# Designing a nanobody against 7,8-dihydroneopterin aldolase

The target is 7,8-dihydroneopterin aldolase from a Bacteroidota bacterium.

Target sequence: MVTIELEEIEFYAHHGCFDEERTIGTRFTVSLTIKARVDRAVDSDKLQDTIDYQQIVEITASEMKRPSNLLEHVAGRIASALMNSFPAIEKIKVKVSKMNPPLCCHTNKVSVCIQQSREKP

Starting nanobody, numbered sequentially rather than by an antibody scheme: QVQLQESGGGLVQAGGSLRLSCTASGRTLSTYNVGWFRQAPGKDREFVAAISQSGGITDNAGSVKGRFTISRDNAKNTVYLQMNSLKPEDTAVYYCAATRMYGADTEEGYSYWGQGTQVTVSS

Here is the predicted structure of the unmutated complex.
């Protein structure tokens, strides 16, 4: 079992409930922790024996392009899309962070983190 | 530091085609997502199209969808905007811009900007 981490992939996106968030957009990051059955790549040094990191980014970007009201919803969509696209993934953790959120208190970011595990058939 | 230079602008008849190029000096474009913007006289700068650093993700503004195609050749350190079926309302100064952020479709999402190239579409 190999752990693959993609940390703080930067996105500009339009998630949120406020009109300015939907129209103007703001900065987000996505961090992914993926536990996958790709142990063969450890020895083989072959791309086909691992998960293509560029494909992970492209799927994540596709989900980030579709606006959601809630960070929980977009995080869930990312997790599901990756789990469905890569059968080798056993567990995934998705952290979506919105920078400088429009909250009453001062904070630099708000993050939602979710985890999904593959259920054995 | 990325220094961007647009080229390929000019005068073209409506219905015609033009290809813009964006090249970089100082650093390679291959680690940047690249966008094209345009500004018509008296108007705000508007998003036209964007391409990811790998070329695998593209985005087009609705007004140019189906007519403009963004592409890149990282070996030549160049991003292209192929403009087909040009209309007089496409007349503008076209700017290329670079960012590390994915999905940026506004000026605020871009860090580096070129000087612009004029595109004029006659009726």
């Amino acid at each position: 079992m190999v752990t693959i981490e993609l940390e703080e992939i930067e996105f500009y996106a339009h998630h949120g409930c406020f009109d300015e968030e939907r129209t103007i957009g703001t900065r987000f990051t996505v961090s992914l922790t993926i536990k996958a059955r790709v142990d063969r790549a450890v020895d083989s040094d072959k791309l086909q024996d691992t998960i293509d990191y560029q494909q992970i980014v492209e799927i994540t970007a596709s989900e980030m392009k579709r606006p959601s009201n809630l960070l929980e919803h977009v995080a869930g969509r990312i997790a599901s899309a990756l789990m469905n696209s890569f059968p080798a993934i056993e567990k995934i953790k998705v952290k979506v962070s919105k920078m400088n959120p429009p909250l009453c208190c001062h904070t630099n970011k708000v993050s939602v983190c979710i985890q999904q595990s593959r259920e054995k058939p | 530091q990325v220094q961007l230079q647009e080229s390929g602008g000019g005068l073209v008849q409506a219905g015609g085609s033009l290809r813009l190029s964006c090249t970089a000096s100082g650093r390679t474009l291959s680690t940047y997502n690249v966008g094209w913007f345009r500004q018509a006289p008296g108007k705000d700068r508007e998003f036209v199209a964007a391409i990811s650093q790998s070329g695998g993700i593209t985005d087009n503004a609705g007004s140019v969808k189906g007519r403009f195609t963004i592409s890149r050749d990282n070996a030549k350190n160049t991003v292209y905007l192929q403009m087909n079926s040009l209309k007089p309302e496409d007349t503008a100064v076209y700017y290329c811009a670079a960012t590390r952020m994915y999905g940026a479709d506004t000026e605020e999402g871009y860090s580096y900007w070129g000087q612009g190239t004029q595109v004029t579409v006659s009726s």

Every structure and binding outcome here comes from prediction, and nothing was measured.

1. Would Y102L, in the binder's CDR3, make predicted binding worse or better? Better. The tyrosine rests against target I9, F11 and V57. Leucine keeps only F11, along with the backbone hydrogen bonds to target E10 and Y12. Elsewhere, binder T106 and E108 gain contact with target I24, while binder S54 loses its hydrogen bond to target E58. The smaller side chain may let the loop settle differently. This mutant becomes the incumbent, the design that further changes build on.

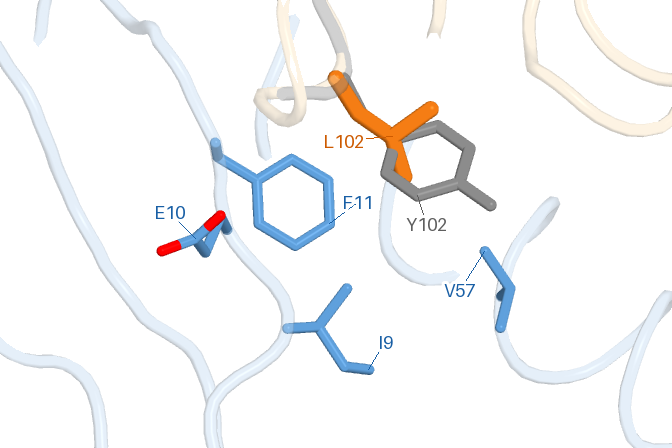
Y102L beside target I9, E10, F11 and V57, with the old side chain gray, the new one orange and the target's residues blue. In every panel, a dashed line is a polar contact in that particular model; some don't hold up in repeat predictions, and the text doesn't count them.

2. Is predicted binding preserved, improved or reduced following R100S/L102M/D105N? Sharply reduced. Binder S100 gains a hydrogen bond to target E10, and M102 adds contact with target V57. However, the neutral N105 gives up aspartate's hydrogen bond to target H14 and its salt bridge to target K65. That loss is a plausible cause, though the three changes cannot be separated.

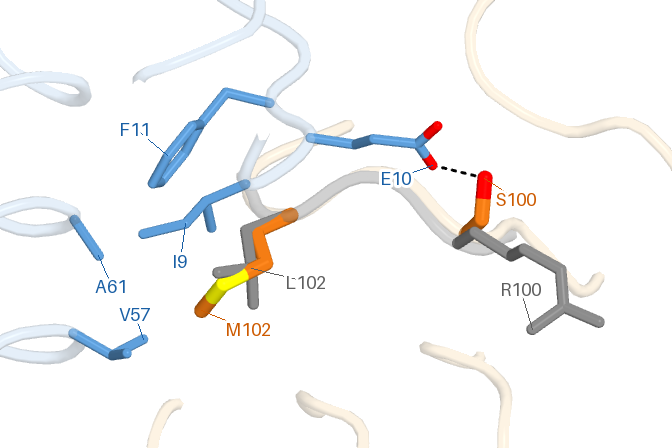
L102M and R100S with target I9, E10, F11, V57 and A61.

3. Suppose I57V/L102I/D105G were introduced. What would happen to binding? It would probably weaken greatly, and the model cannot place the mutant with confidence. Valine shortens the CDR2 side chain lying against target E58, isoleucine branches closer to the backbone bonded to target E10 and Y12, and glycine removes the acid serving target H14 and K65. Any of these could contribute.

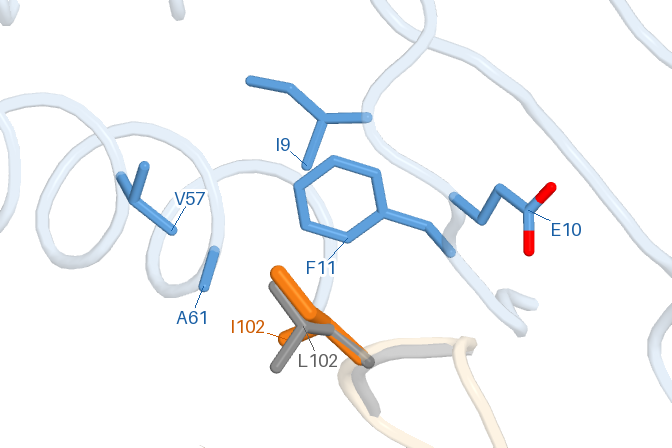
L102I with target I9, E10, F11, V57 and A61.

4. Would I57V/L102R/G109I make the modelled binding worse or better? Much worse, with no reliable pose. Besides shortening binder I57, this mutant puts a charge where leucine meets target F11 and adds bulk at a glycine that only grazes target Y12. Arginine seems ill suited to that greasy spot, but it is not tested alone.

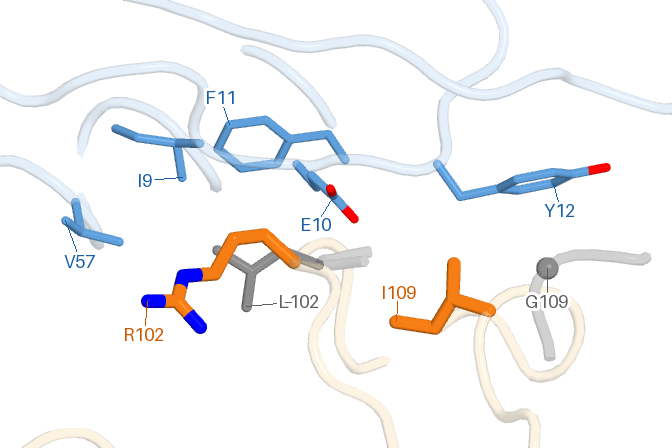
L102R and G109I with target I9, E10, F11, Y12 and V57.

5. Does R100E/A104P preserve, improve or reduce predicted binding? It reduces it heavily. Binder R100 only brushes target E10, and glutamate makes no lasting contact, while proline sits against target Y12 as alanine does. The contacts explain little. An acid near target E10 may be repelled, or proline may strain the loop.

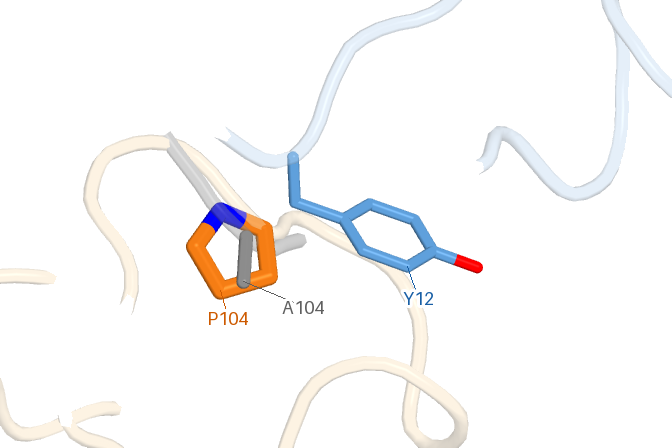
A104P next to target Y12.

6. Suppose the binder carried A104I alone. What would become of binding? It would likely fall steeply, and no trustworthy pose emerges. Alanine's lone methyl group lies against target Y12. With nothing else changed, the result suggests too little room there for a bulky, branched side chain.

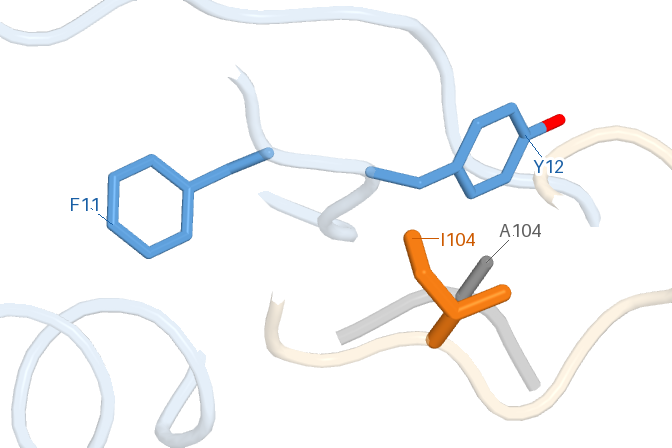
A104I with target F11 and Y12.

7. Would S54Q/L102Y/G109K leave predicted binding worse or better? Far worse. The new glutamine and tyrosine both hydrogen-bond to target E58, the tyrosine also reaches target I9, V57 and A61, and the lysine meets target Y12. But the pose shifts: binder M101 and A104 leave target Y12, and binder I57 leaves target E58. The new contacts apparently do not make up for the old seating.

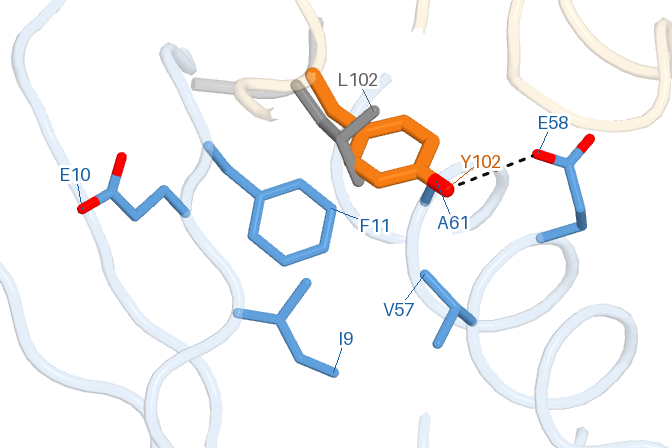
L102Y with target I9, E10, F11, V57, E58 and A61.

8. Is computed binding preserved, improved or reduced after G56D/G103V? Greatly reduced, with no dependable pose. Both binder glycines only skim the target, G56 at Q54 and E58, and G103 at Y12 and K65. Aspartate could repel target E58, and the branched valine could crowd CDR3.

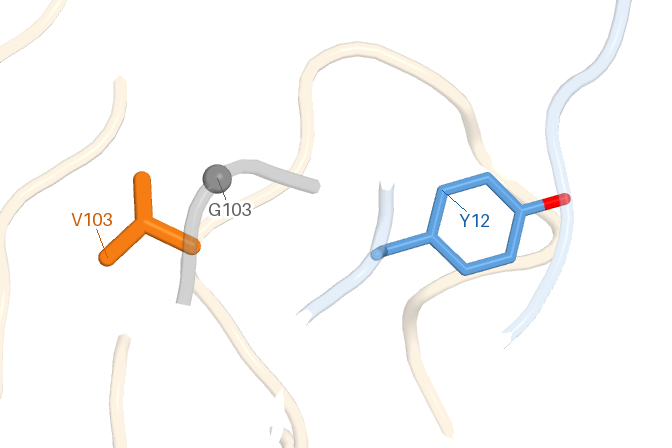
G103V near target Y12, with the mutant laid onto the incumbent's pose.

9. Suppose M101Y/G103N were introduced. How would binding respond? It would likely improve. Tyrosine covers the same target residues as methionine (E10, F11, Y12 and R27) and adds a hydrogen bond to R27. Where glycine hardly touched the target, asparagine hydrogen-bonds to the backbone of A61 and leans on K65. Either change may be responsible, and both pass into the new incumbent.

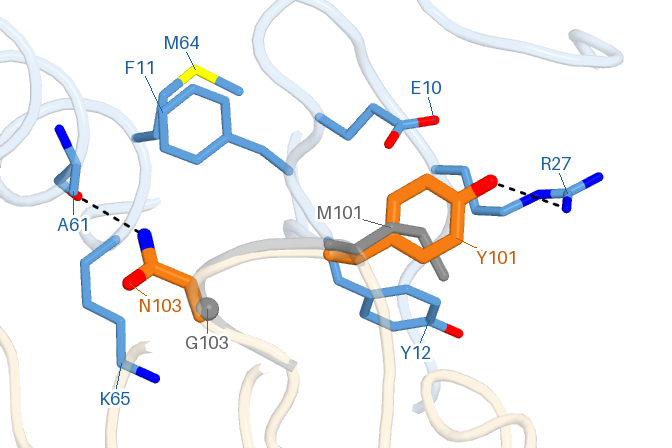
M101Y and G103N with target E10, F11, Y12, R27, A61, M64 and K65.

10. Would S54N/L102W/N103D make expected binding worse or better? Much worse, and the mutant has no convincing placement. Binder S54 has little contact to lose. Tryptophan may be too large for leucine's place against target F11, and aspartate lacks the amide hydrogens that asparagine can offer the backbone of target A61.

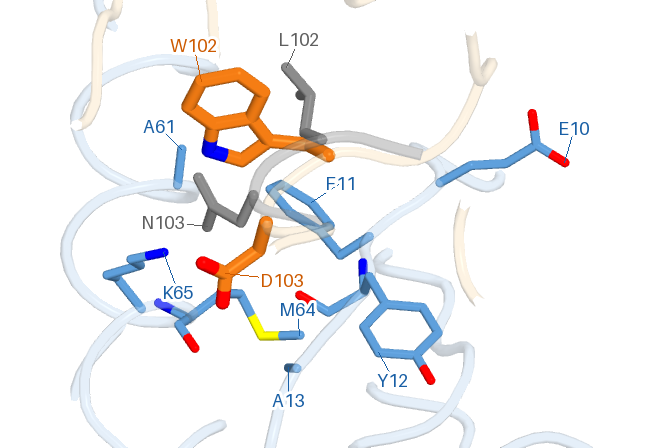
L102W and N103D, laid onto the incumbent's pose, with target E10, F11, Y12, A13, A61, M64 and K65.

11. Is predicted binding preserved, improved or reduced by Y101R? Severely reduced, with no reliable pose. This single change replaces the ring covering target E10, F11, Y12 and R27 with a positive side chain. Since uncharged methionine and tyrosine both fit, repulsion from target R27 or the cost of burying a charge is a reasonable explanation.

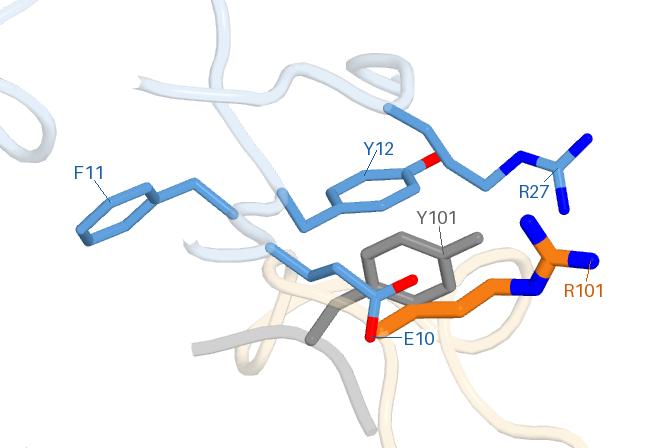
Y101R, laid onto the incumbent's pose, with target E10, F11, Y12 and R27.

12. Suppose the changes were Y101A/T106Y/G109L. What would happen to binding? It would probably weaken a great deal, and the model settles on no pose it trusts. Alanine is too short to cover the patch from target E10 to R27 as tyrosine does. Meanwhile, binder positions 106 and 109 grow bulkier beside target I24 and Y12, so the blame cannot be assigned.

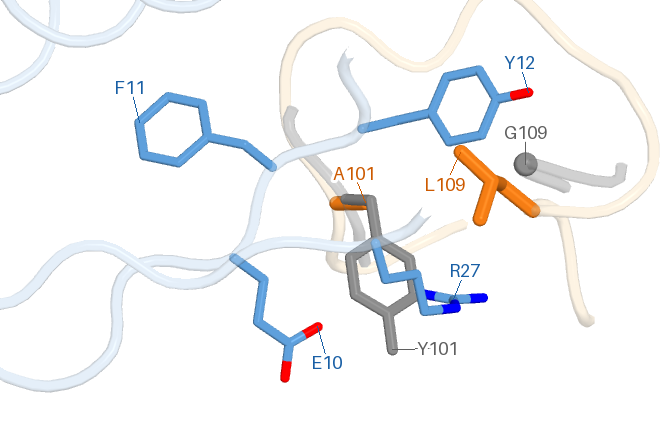
Y101A and G109L with target E10, F11, Y12 and R27.

13. Would L102Y/D105T make predicted binding worse or better? Far worse. Tyrosine regains target I9 and V57, but threonine keeps none of aspartate's hold on target H14 and K65, and binder T106 comes off target I24. This reverses the first trial's change and removes the acid, so both may cost something.

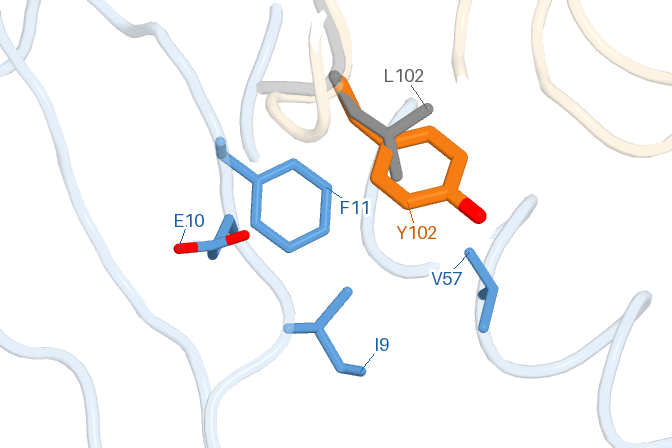
L102Y with target I9, E10, F11 and V57.

14. Does D59P/A104Y preserve, improve or reduce modelled binding? It reduces it drastically, leaving no credible pose. Proline removes CDR2's salt bridge to target K65. Tyrosine puts a large ring against target Y12, at the position where isoleucine already seemed too big.

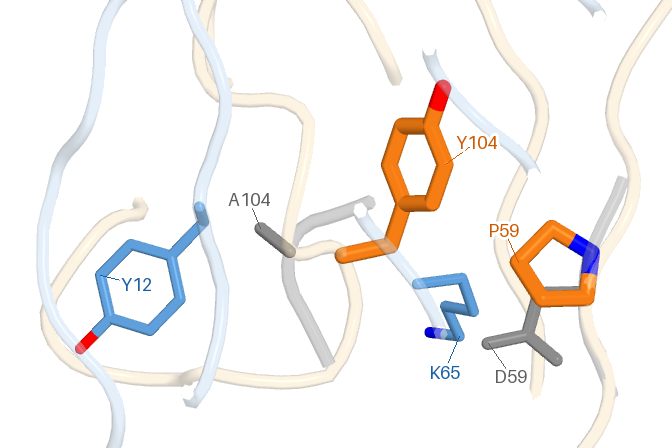
D59P and A104Y, laid onto the incumbent's pose, with target Y12 and K65.

15. Suppose G56R/Y101M/T106M were introduced. What would binding do? It would likely improve. Arginine reaches from CDR2 to lie along target Q54 and E58, forming a salt bridge with E58 where glycine scarcely touched. Binder M101 keeps tyrosine's packing but loses the hydrogen bond to target R27. Binder M106 trades threonine's hydrogen bond to the backbone of target I24 for nonpolar contact with both Y12 and I24. The salt bridge and the wider packing are plausible gains, though neither is isolated. This mutant becomes the incumbent.

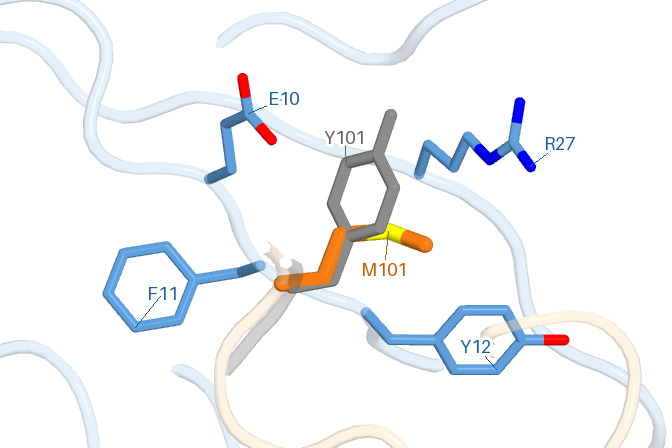
Y101M with target E10, F11, Y12 and R27.

That last mutant is the best design overall and is predicted to bind far better than the start, with a confidently modelled interface. It carries G56R/Y102L/G103N/T106M, and position 101 is back to methionine.

Final nanobody: QVQLQESGGGLVQAGGSLRLSCTASGRTLSTYNVGWFRQAPGKDREFVAAISQSGRITDNAGSVKGRFTISRDNAKNTVYLQMNSLKPEDTAVYYCAATRMLNADMEEGYSYWGQGTQVTVSS

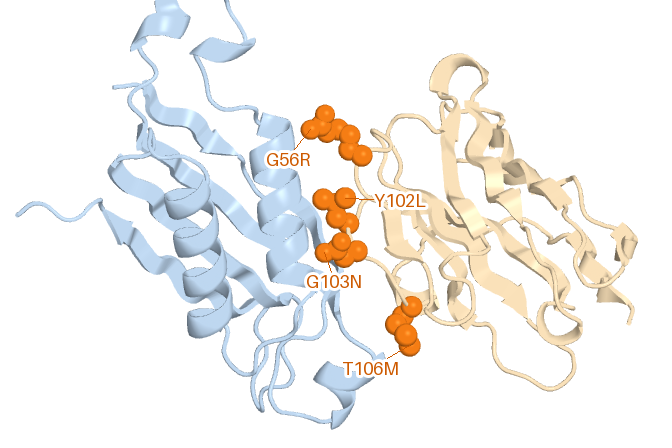
The whole final complex, with the target pale blue, the binder pale orange and the side chains that differ from the start as orange spheres.

So what does this target want? The predictions favor a CDR3 laid along the target strand from E10 to Y12, held by backbone hydrogen bonds from binder position 102, where leucine does better than tyrosine. They favor a large, uncharged side chain at binder 101, methionine or tyrosine, and a small alanine at 104 against target Y12. The best design also has asparagine at 103 for the backbone of target A61, aspartate at 105 for target H14, and methionine at 106 across target Y12 and I24. Its CDR2 matches the charges on the target helix, with binder R56 and I57 at target E58, and binder D59 at target K65.

The clearest things to avoid are arginine at binder 101 and isoleucine at 104, each predicted to be very damaging on its own. Replacing binder D105, shortening I57, enlarging G109 or adding an acid near target E10 or E58 also looks risky, although those changes only ever appear alongside others.